The target was an ABM domain-containing protein from Streptomyces. Its binding site ran across several strands and the helices and loops beside them, and the binder was an 86-residue minibinder that met it with two helices and a loop.

Target sequence: MSVHSFRAKIKPAKIAEMEEAGDKMFAAIAAARPEGVRYAWTKLEDGETYVFLVEFENDDNTPLLAVPAFKEVMATLKSEWIAEPLVVERLTPIGSYKLF

Starting binder sequence: SDKKRRQYIEMLKSVIKFVKDGEKNGGITPSEVRNHIKLHYFFGAVESEEYFELVLNANDKHAGSPNFAKKLVEELEKYLKEAESQ

Predicted starting complex, target first:
């Protein structure tokens, strides 16, 4: 099992576009029902900084990468939406309960 | 580009830290590091396929070595110094 966080500062002018694309992406992920993955987007109170969380049950990111909408959103995120280099960290899970 | 080079620098720092922390915590496998590198490219942290492949190939080159973690860190620290001096 692997858990990662991604912290992304987003260009203010792109926030509405990004959240709309995210809504469509999460609908596509839900329809595909990928196994062995949990994925979430969260936003800080500054309205411009996001933390994305992903858990892969088998330390295998294939289930999420197989969703075309996910790949498209990630490509657009890195090319158009981020204001600063995205920060990636591997996390050690300590415990959890119904995170969302 | 300067944006892509900054992304590369951040990926190098992240992977080096990940490997060093993994060694302190009972060891690290080439597969675990490979997955961590892939997350940078496929989850939006790195735009450049060339920078991604450079780091991925460094991992795969040392994957069979009994000194995997040490050799990988040495090579990636060299890449980091080179990128930061640009």
């Amino acid at each position: 099992m692997s858990v990662h966080s991604f912290r992304a500062k987003i260009k203010p002018a792109k926030i509405a576009e990004m959240e709309e694309a995210g809504d469509k992406m999460f609908a596509a992920i839900a329809a595909a029902r990928p196994e062995g993955v949990r994925y979430a987007w969260t936003k800080l109170e500054d309205g411009e900084t996001y933390v994305f969380l992903v858990e892969f049950e088998n330390d295998d990111n294939t289930p999420l990468l197989a969703v075309p909408a996910f790949k498209e959103v990630m490509a657009t995120l890195k090319s158009e939406w981020i204001a600063e280099p995205l920060v990636v960290e591997r996390l050690t899970p300590i415990g959890s309960y119904k995170l969302f | 580009s300067d944006k892509k080079r900054r992304q590369y620098i951040e990926m190098l720092k992240s992977v080096i830290k990940f490997v060093k922390d993994g060694e302190k915590n009972g060891g690290i496998t080439p597969s675990e590091v490979r997955n961590h590198i892939k997350l940078h490219y496929f989850f939006g942290a790195v735009e450049s396929e060339e920078y991604f492949e450079l780091v991925l190939n460094a991992n795969d080159k040392h994957a069979g070595s009994p000194n995997f973690a040490k050799k990988l860190v040495e090579e990636l620290e060299k890449y980091l110094k080179e990128a930061e001096s640009q």

All structures and changes in binding came from computation, and none was measured. Every swap was made in the binder, and each mutant was built on and compared with the best design so far.

The first mutant combined R6F and A45E, and its predicted hold on the target was looser. Binder R6, in helix 1, had rested against target P85, and binder A45, in the loop, against target L86. The mutant could not be placed reliably on the target, so its new contacts were unknown and neither swap could be singled out.

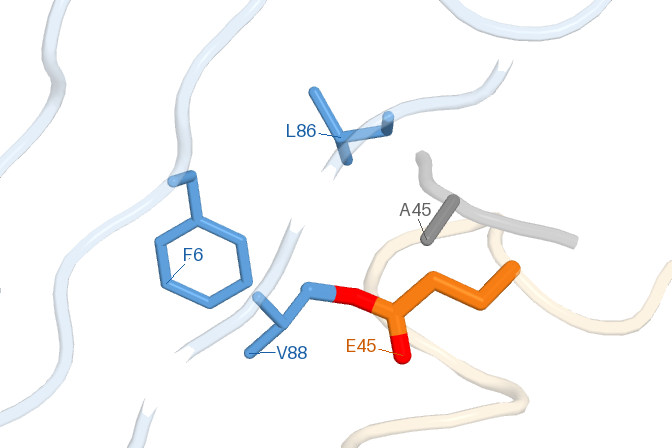
A45E, with the old side chain in gray, the new one in orange and target F6, L86 and V88 in blue. Only one of the repeated predictions is pictured each time, with dashes for its possible hydrogen bonds; a bond that most other predictions lack is treated as absent in the text.

For E47S, predicted binding was lower. The binder's loop glutamate had lain against target K78, and the serine version had no dependable bound structure. Serine is shorter and uncharged, so it may have lost both the reach and the favorable charge that suit a neighboring lysine.

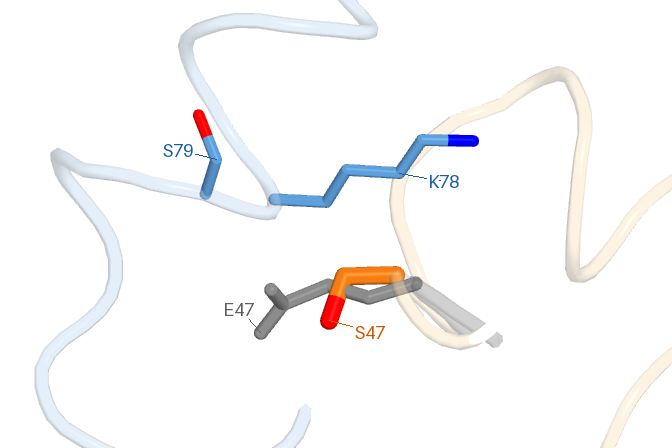
E47S beside target K78 and S79.

Swapping in A45F gave a weaker binder in the prediction. No clear binding arrangement emerged once a bulky ring replaced the alanine methyl next to target L86. Phenylalanine is chemically a good partner for leucine, so lack of room was the likelier problem.

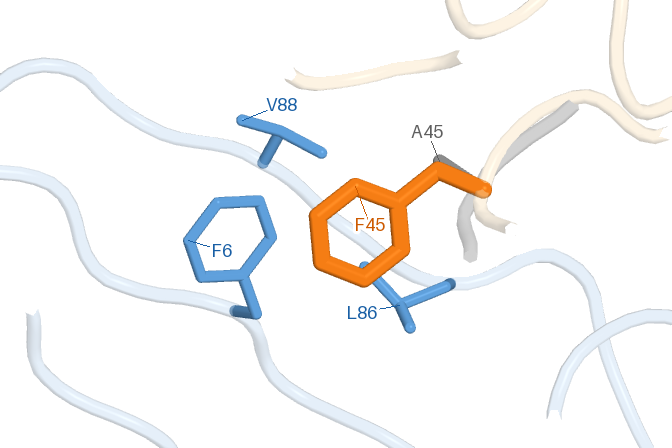
A45F laid onto the earlier design's pose, with target F6, L86 and V88.

The next mutant paired S14F with E47A, and the modelled hold loosened. Binder S14, in helix 1, had hydrogen-bonded to the backbone of target V88. Phenylalanine has no hydroxyl for such a bond, and alanine offers little of the reach that E47 had toward target K78. Either loss could have mattered, but the complex was too uncertain to tell.

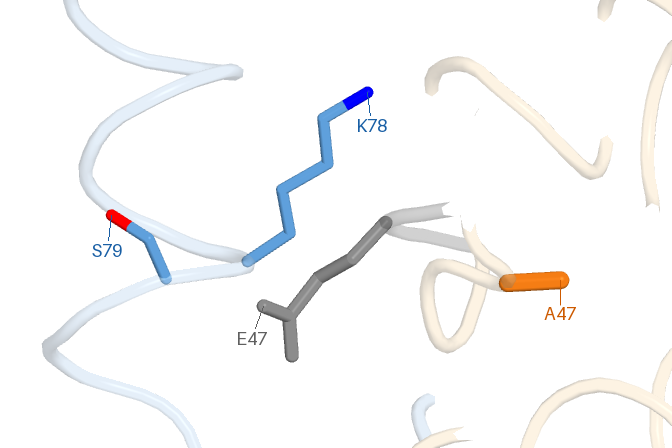
E47A overlaid on the earlier design's pose, near target K78 and S79.

For N35K with V46D, computed binding fell. Binder N35, in helix 2, had hydrogen-bonded to target D59 and N61, while V46 had used its backbone to bond to target K78. Each new charge might seem to complement a nearby target residue, yet the pair yielded no trustworthy placement, suggesting that matching charges was not enough.

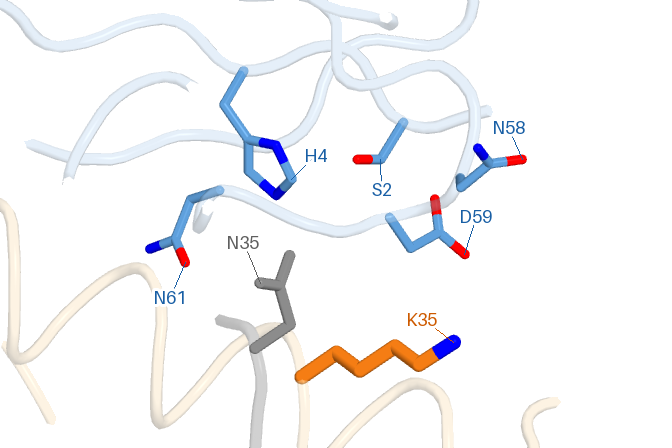
N35K among target S2, H4, N58, D59 and N61.

With A45Y and E47N swapped in, the binder was predicted to be weaker. What replaced the old contacts with target L86 and K78 could not be established. The result agreed with the earlier single swaps, in which enlarging A45 or shortening E47 had each been unfavorable.

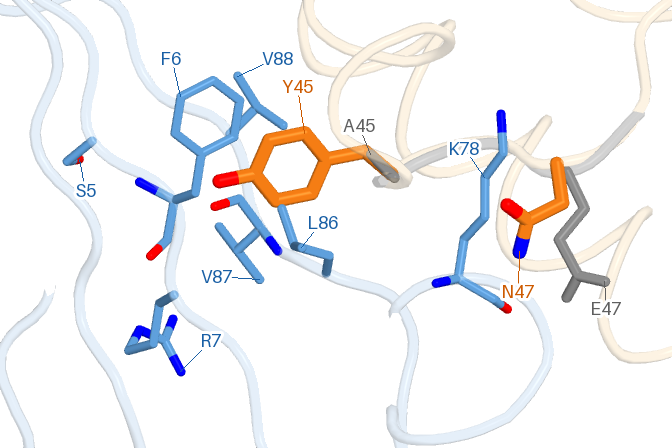
A45Y and E47N laid onto the earlier design's pose, with target residues including F6, K78, L86 and V88.

Another mutant carried F18Y and L39A, and its predicted hold was neither tighter nor looser. In helix 1, Y18 kept the ring's contact with target R90 and added a hydrogen bond to it. In helix 2, A39 still touched target H4 and F6 but no longer reached N61, and binder N35 gained a bond to target S2. Gains and losses may have cancelled, and neither swap was kept.

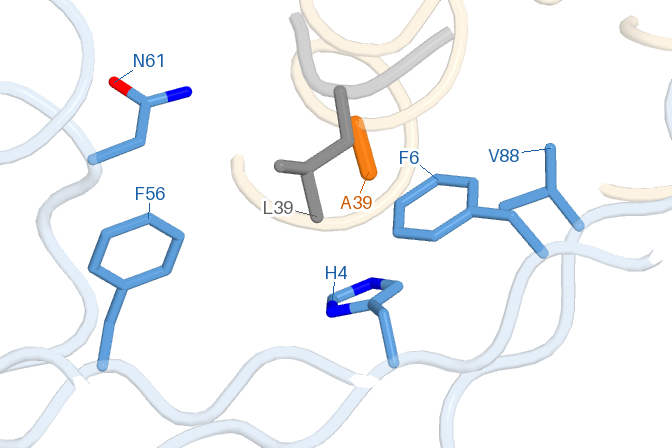
L39A facing target H4, F6, F56, N61 and V88.

For N35F with F42D, modelled binding was lower. The swaps removed the amide that had bonded to target D59 and N61 and the helix 2 ring that had leaned on target L65. Both were plausible costs, but without a credible bound structure their shares stayed unknown.

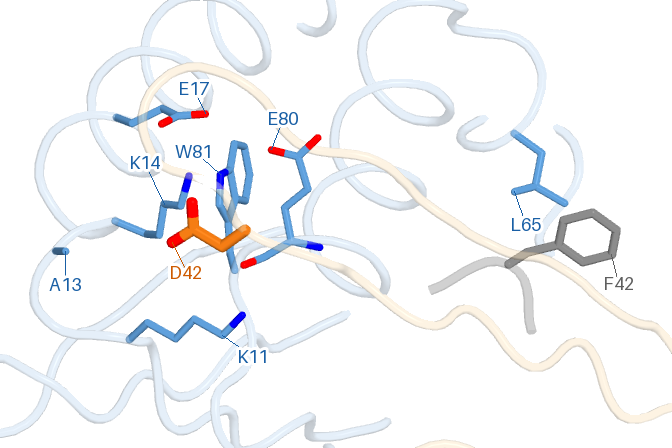
F42D overlaid on the earlier design's pose, with target residues including K14, L65, E80 and W81.

Swapping in H40F left a binder expected to bind much like the best design so far. Histidine and phenylalanine at this helix 2 position both sat against target V88, which suggested that either ring could serve and that histidine's nitrogens added little. H40 was retained.

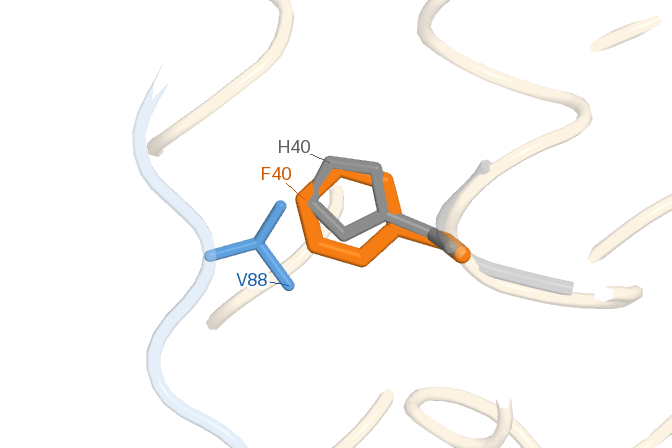
H40F next to target V88.

K3L and F43D came together, and the computed hold was looser. Binder K3, in helix 1, had hydrogen-bonded to the backbone of target K78. Binder F43, in helix 2, had occupied a largely hydrophobic pocket formed by target F6, V54, F56, N61, L64 and F70. Burying a carboxylate there would probably be costly, although the mutant's position was unresolved and K3L may have contributed.

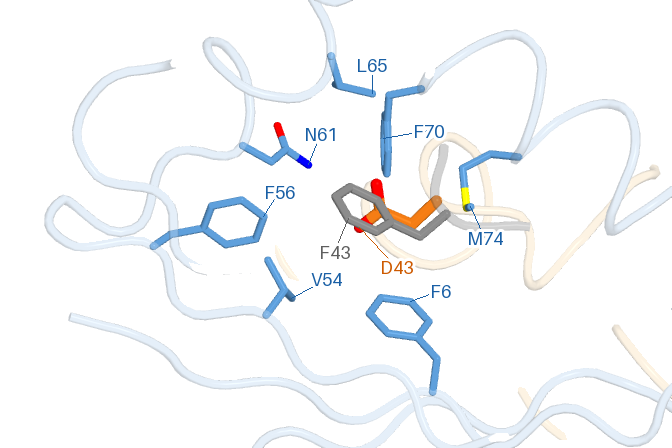
F43D with target F6, V54, F56, N61, L65, F70 and M74.

For E32D with Y41R, predicted binding dropped. Both lay in helix 2, where E32 had sat near the like charge of target D59 and Y41 had bonded to target K78 through its backbone. Aspartate kept the negative charge, and arginine may have added an unwelcome positive one near the lysine, but there were no reliable new contacts to explain the result.

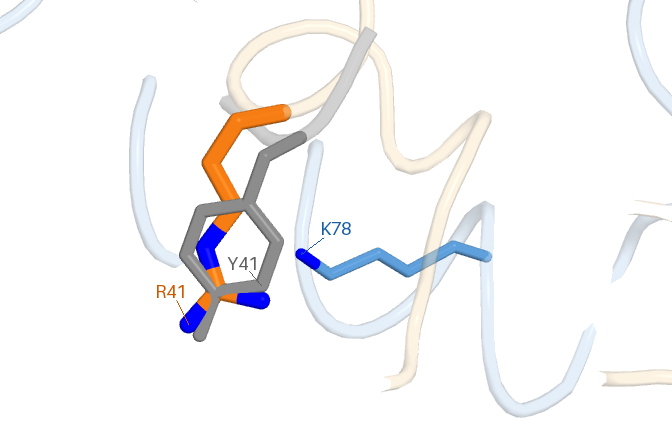
Y41R laid onto the earlier design's pose, with target K78.

Putting in F18H and F43P produced a weaker binder as modelled. The original rings had met target R90 and the hydrophobic pocket respectively, and the mutant found no well-defined seat. Proline tends to disrupt a helix and would fill little of that pocket, making it a reasonable suspect, though its effect was not isolated.

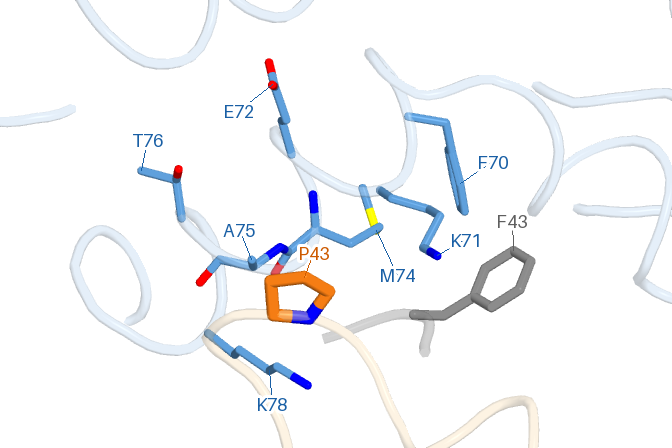
F43P overlaid on the earlier design's pose, with target residues including F70, M74 and K78.

The next swap was K3F alone, and the predicted hold became far tighter. Lysine's hydrogen bond to the backbone of target K78 gave way to a ring lying across target loop residues I82, A83, E84 and P85. Binder Q7 now bonded to that K78 backbone and touched target P85. Binder H36 lost its bond to target H4, and F43 its contact with target V54. Covering the loop while Q7 took over the backbone bond seemed to outweigh those losses, and this mutant became the best design so far.

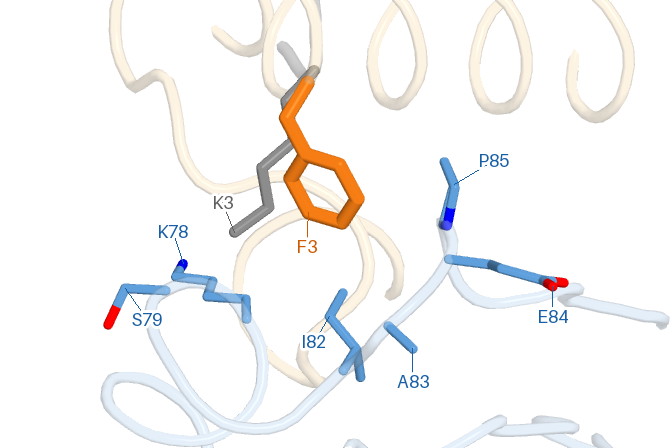
K3F beside target K78, S79, I82, A83, E84 and P85.

For E10A with F43W, added on top of K3F, computed binding was higher. In helix 1, E10 had rested on target P85, whereas A10 only grazed P85 and L86. W43 kept the contacts with target F6, F56, L64 and F70, reached Y39 and V54, and hydrogen-bonded to the backbone of N61. The backbone of binder N35 also gained a bond to target N61. The larger ring probably filled the pocket more fully, though the two swaps were not tested apart. Both were carried forward.

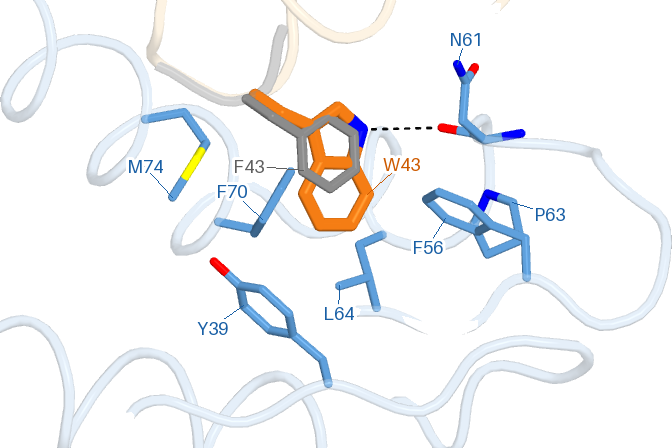
F43W among target Y39, F56, N61, P63, L64, F70 and M74.

Swapping in W43V made the binder far weaker in the prediction. Tryptophan had spanned the pocket, and with valine no convincing complex formed. Valine is hydrophobic too, but it is small and less suited to a helix, so size and shape appeared to matter here. W43 stayed.

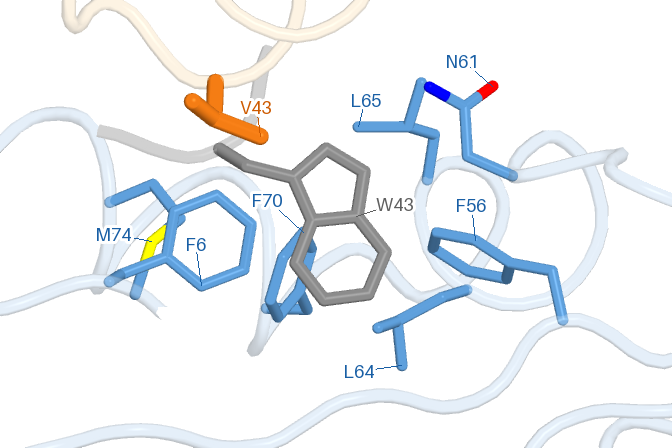
W43V with target F6, F56, N61, L64, L65, F70 and M74.

N35Q and F42E were then combined, and the modelled hold was about the same. Q35 kept asparagine's bonds to target D59 and N61 and added hydrogen bonds to S2, H4 and N61. E42 still lay against target L65, so that contact did not require a ring. Binder H36 gained contact with target V88 and E89, while Q7 left target P85 and W43 lost its bond to the target N61 backbone. The richer bonding brought no net predicted gain, and the pair was not adopted.

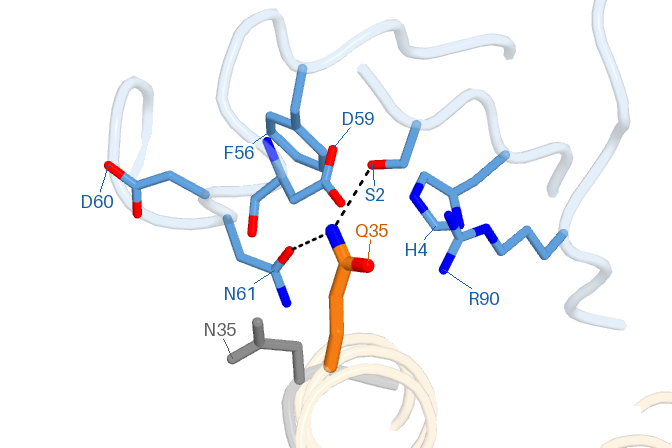
N35Q near target S2, H4, F56, D59, D60, N61 and R90.

For F18V with N35Q, predicted binding was higher. The smaller V18 still touched target R90. Q35 kept the bond to the backbone of target D59, settled against that residue, and bonded to target S2 and R90 in place of N61. Binder E32 formed a salt bridge with R90, although it also came close to the negative D59. Trimming the ring may have let these polar groups gather around the arginine, but neither swap was tested alone. Both were kept.

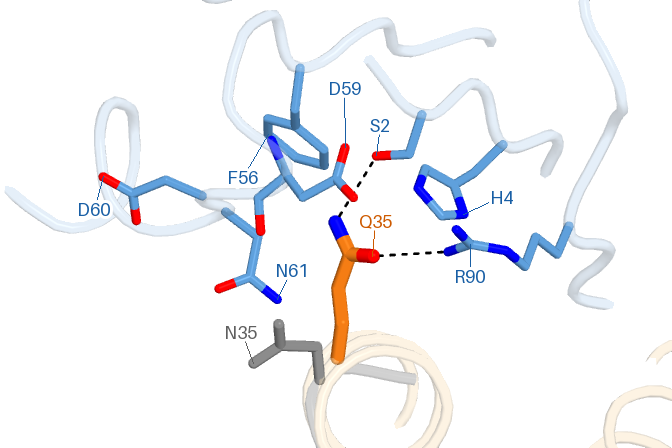
N35Q with target residues including S2, D59, N61 and R90.

The best design overall carried K3F, E10A, F18V, N35Q and F43W. It was predicted to bind far better than the start, with a confidently modelled interface.

Final binder sequence: SDFKRRQYIAMLKSVIKVVKDGEKNGGITPSEVRQHIKLHYFWGAVESEEYFELVLNANDKHAGSPNFAKKLVEELEKYLKEAESQ

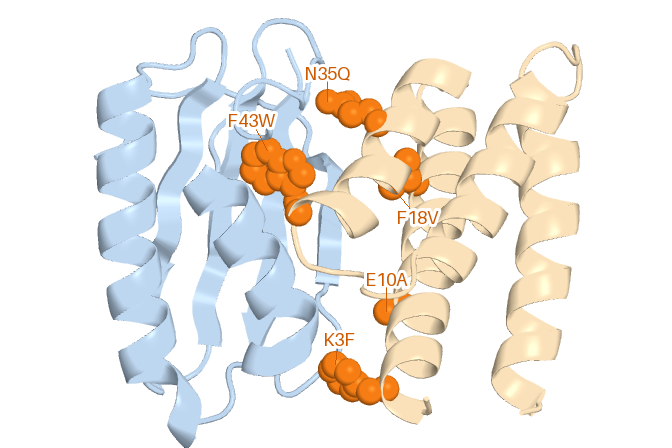
The whole final complex, with the target in pale blue, the binder in pale orange and side chains that differ from the start as orange spheres.

The predictions favored a binder with two aromatic anchors. Phenylalanine at position 3 covered the target loop from I82 to P85, and tryptophan at position 43 filled the pocket lined by target F6, Y39, V54, F56, L64 and F70. Around target R90, they favored the combination of valine at binder position 18, glutamate at 32 and a hydrogen-bonding glutamine at 35. In the binder's loop, they preferred a small alanine at 45 against target L86 and a glutamate at 47 alongside target K78.

Binder position 40 accepted either ring tried, and alanine at 39 and glutamate at 42 were each tolerated within a pair of swaps. The clearest things to avoid were a small side chain at 43, bulk at 45 and shortening E47. On the weaker evidence of paired swaps, the predictions also disfavored aspartate or proline at 43, lysine or phenylalanine at 35, and a ring in place of S14, which bonded to the target's backbone at V88.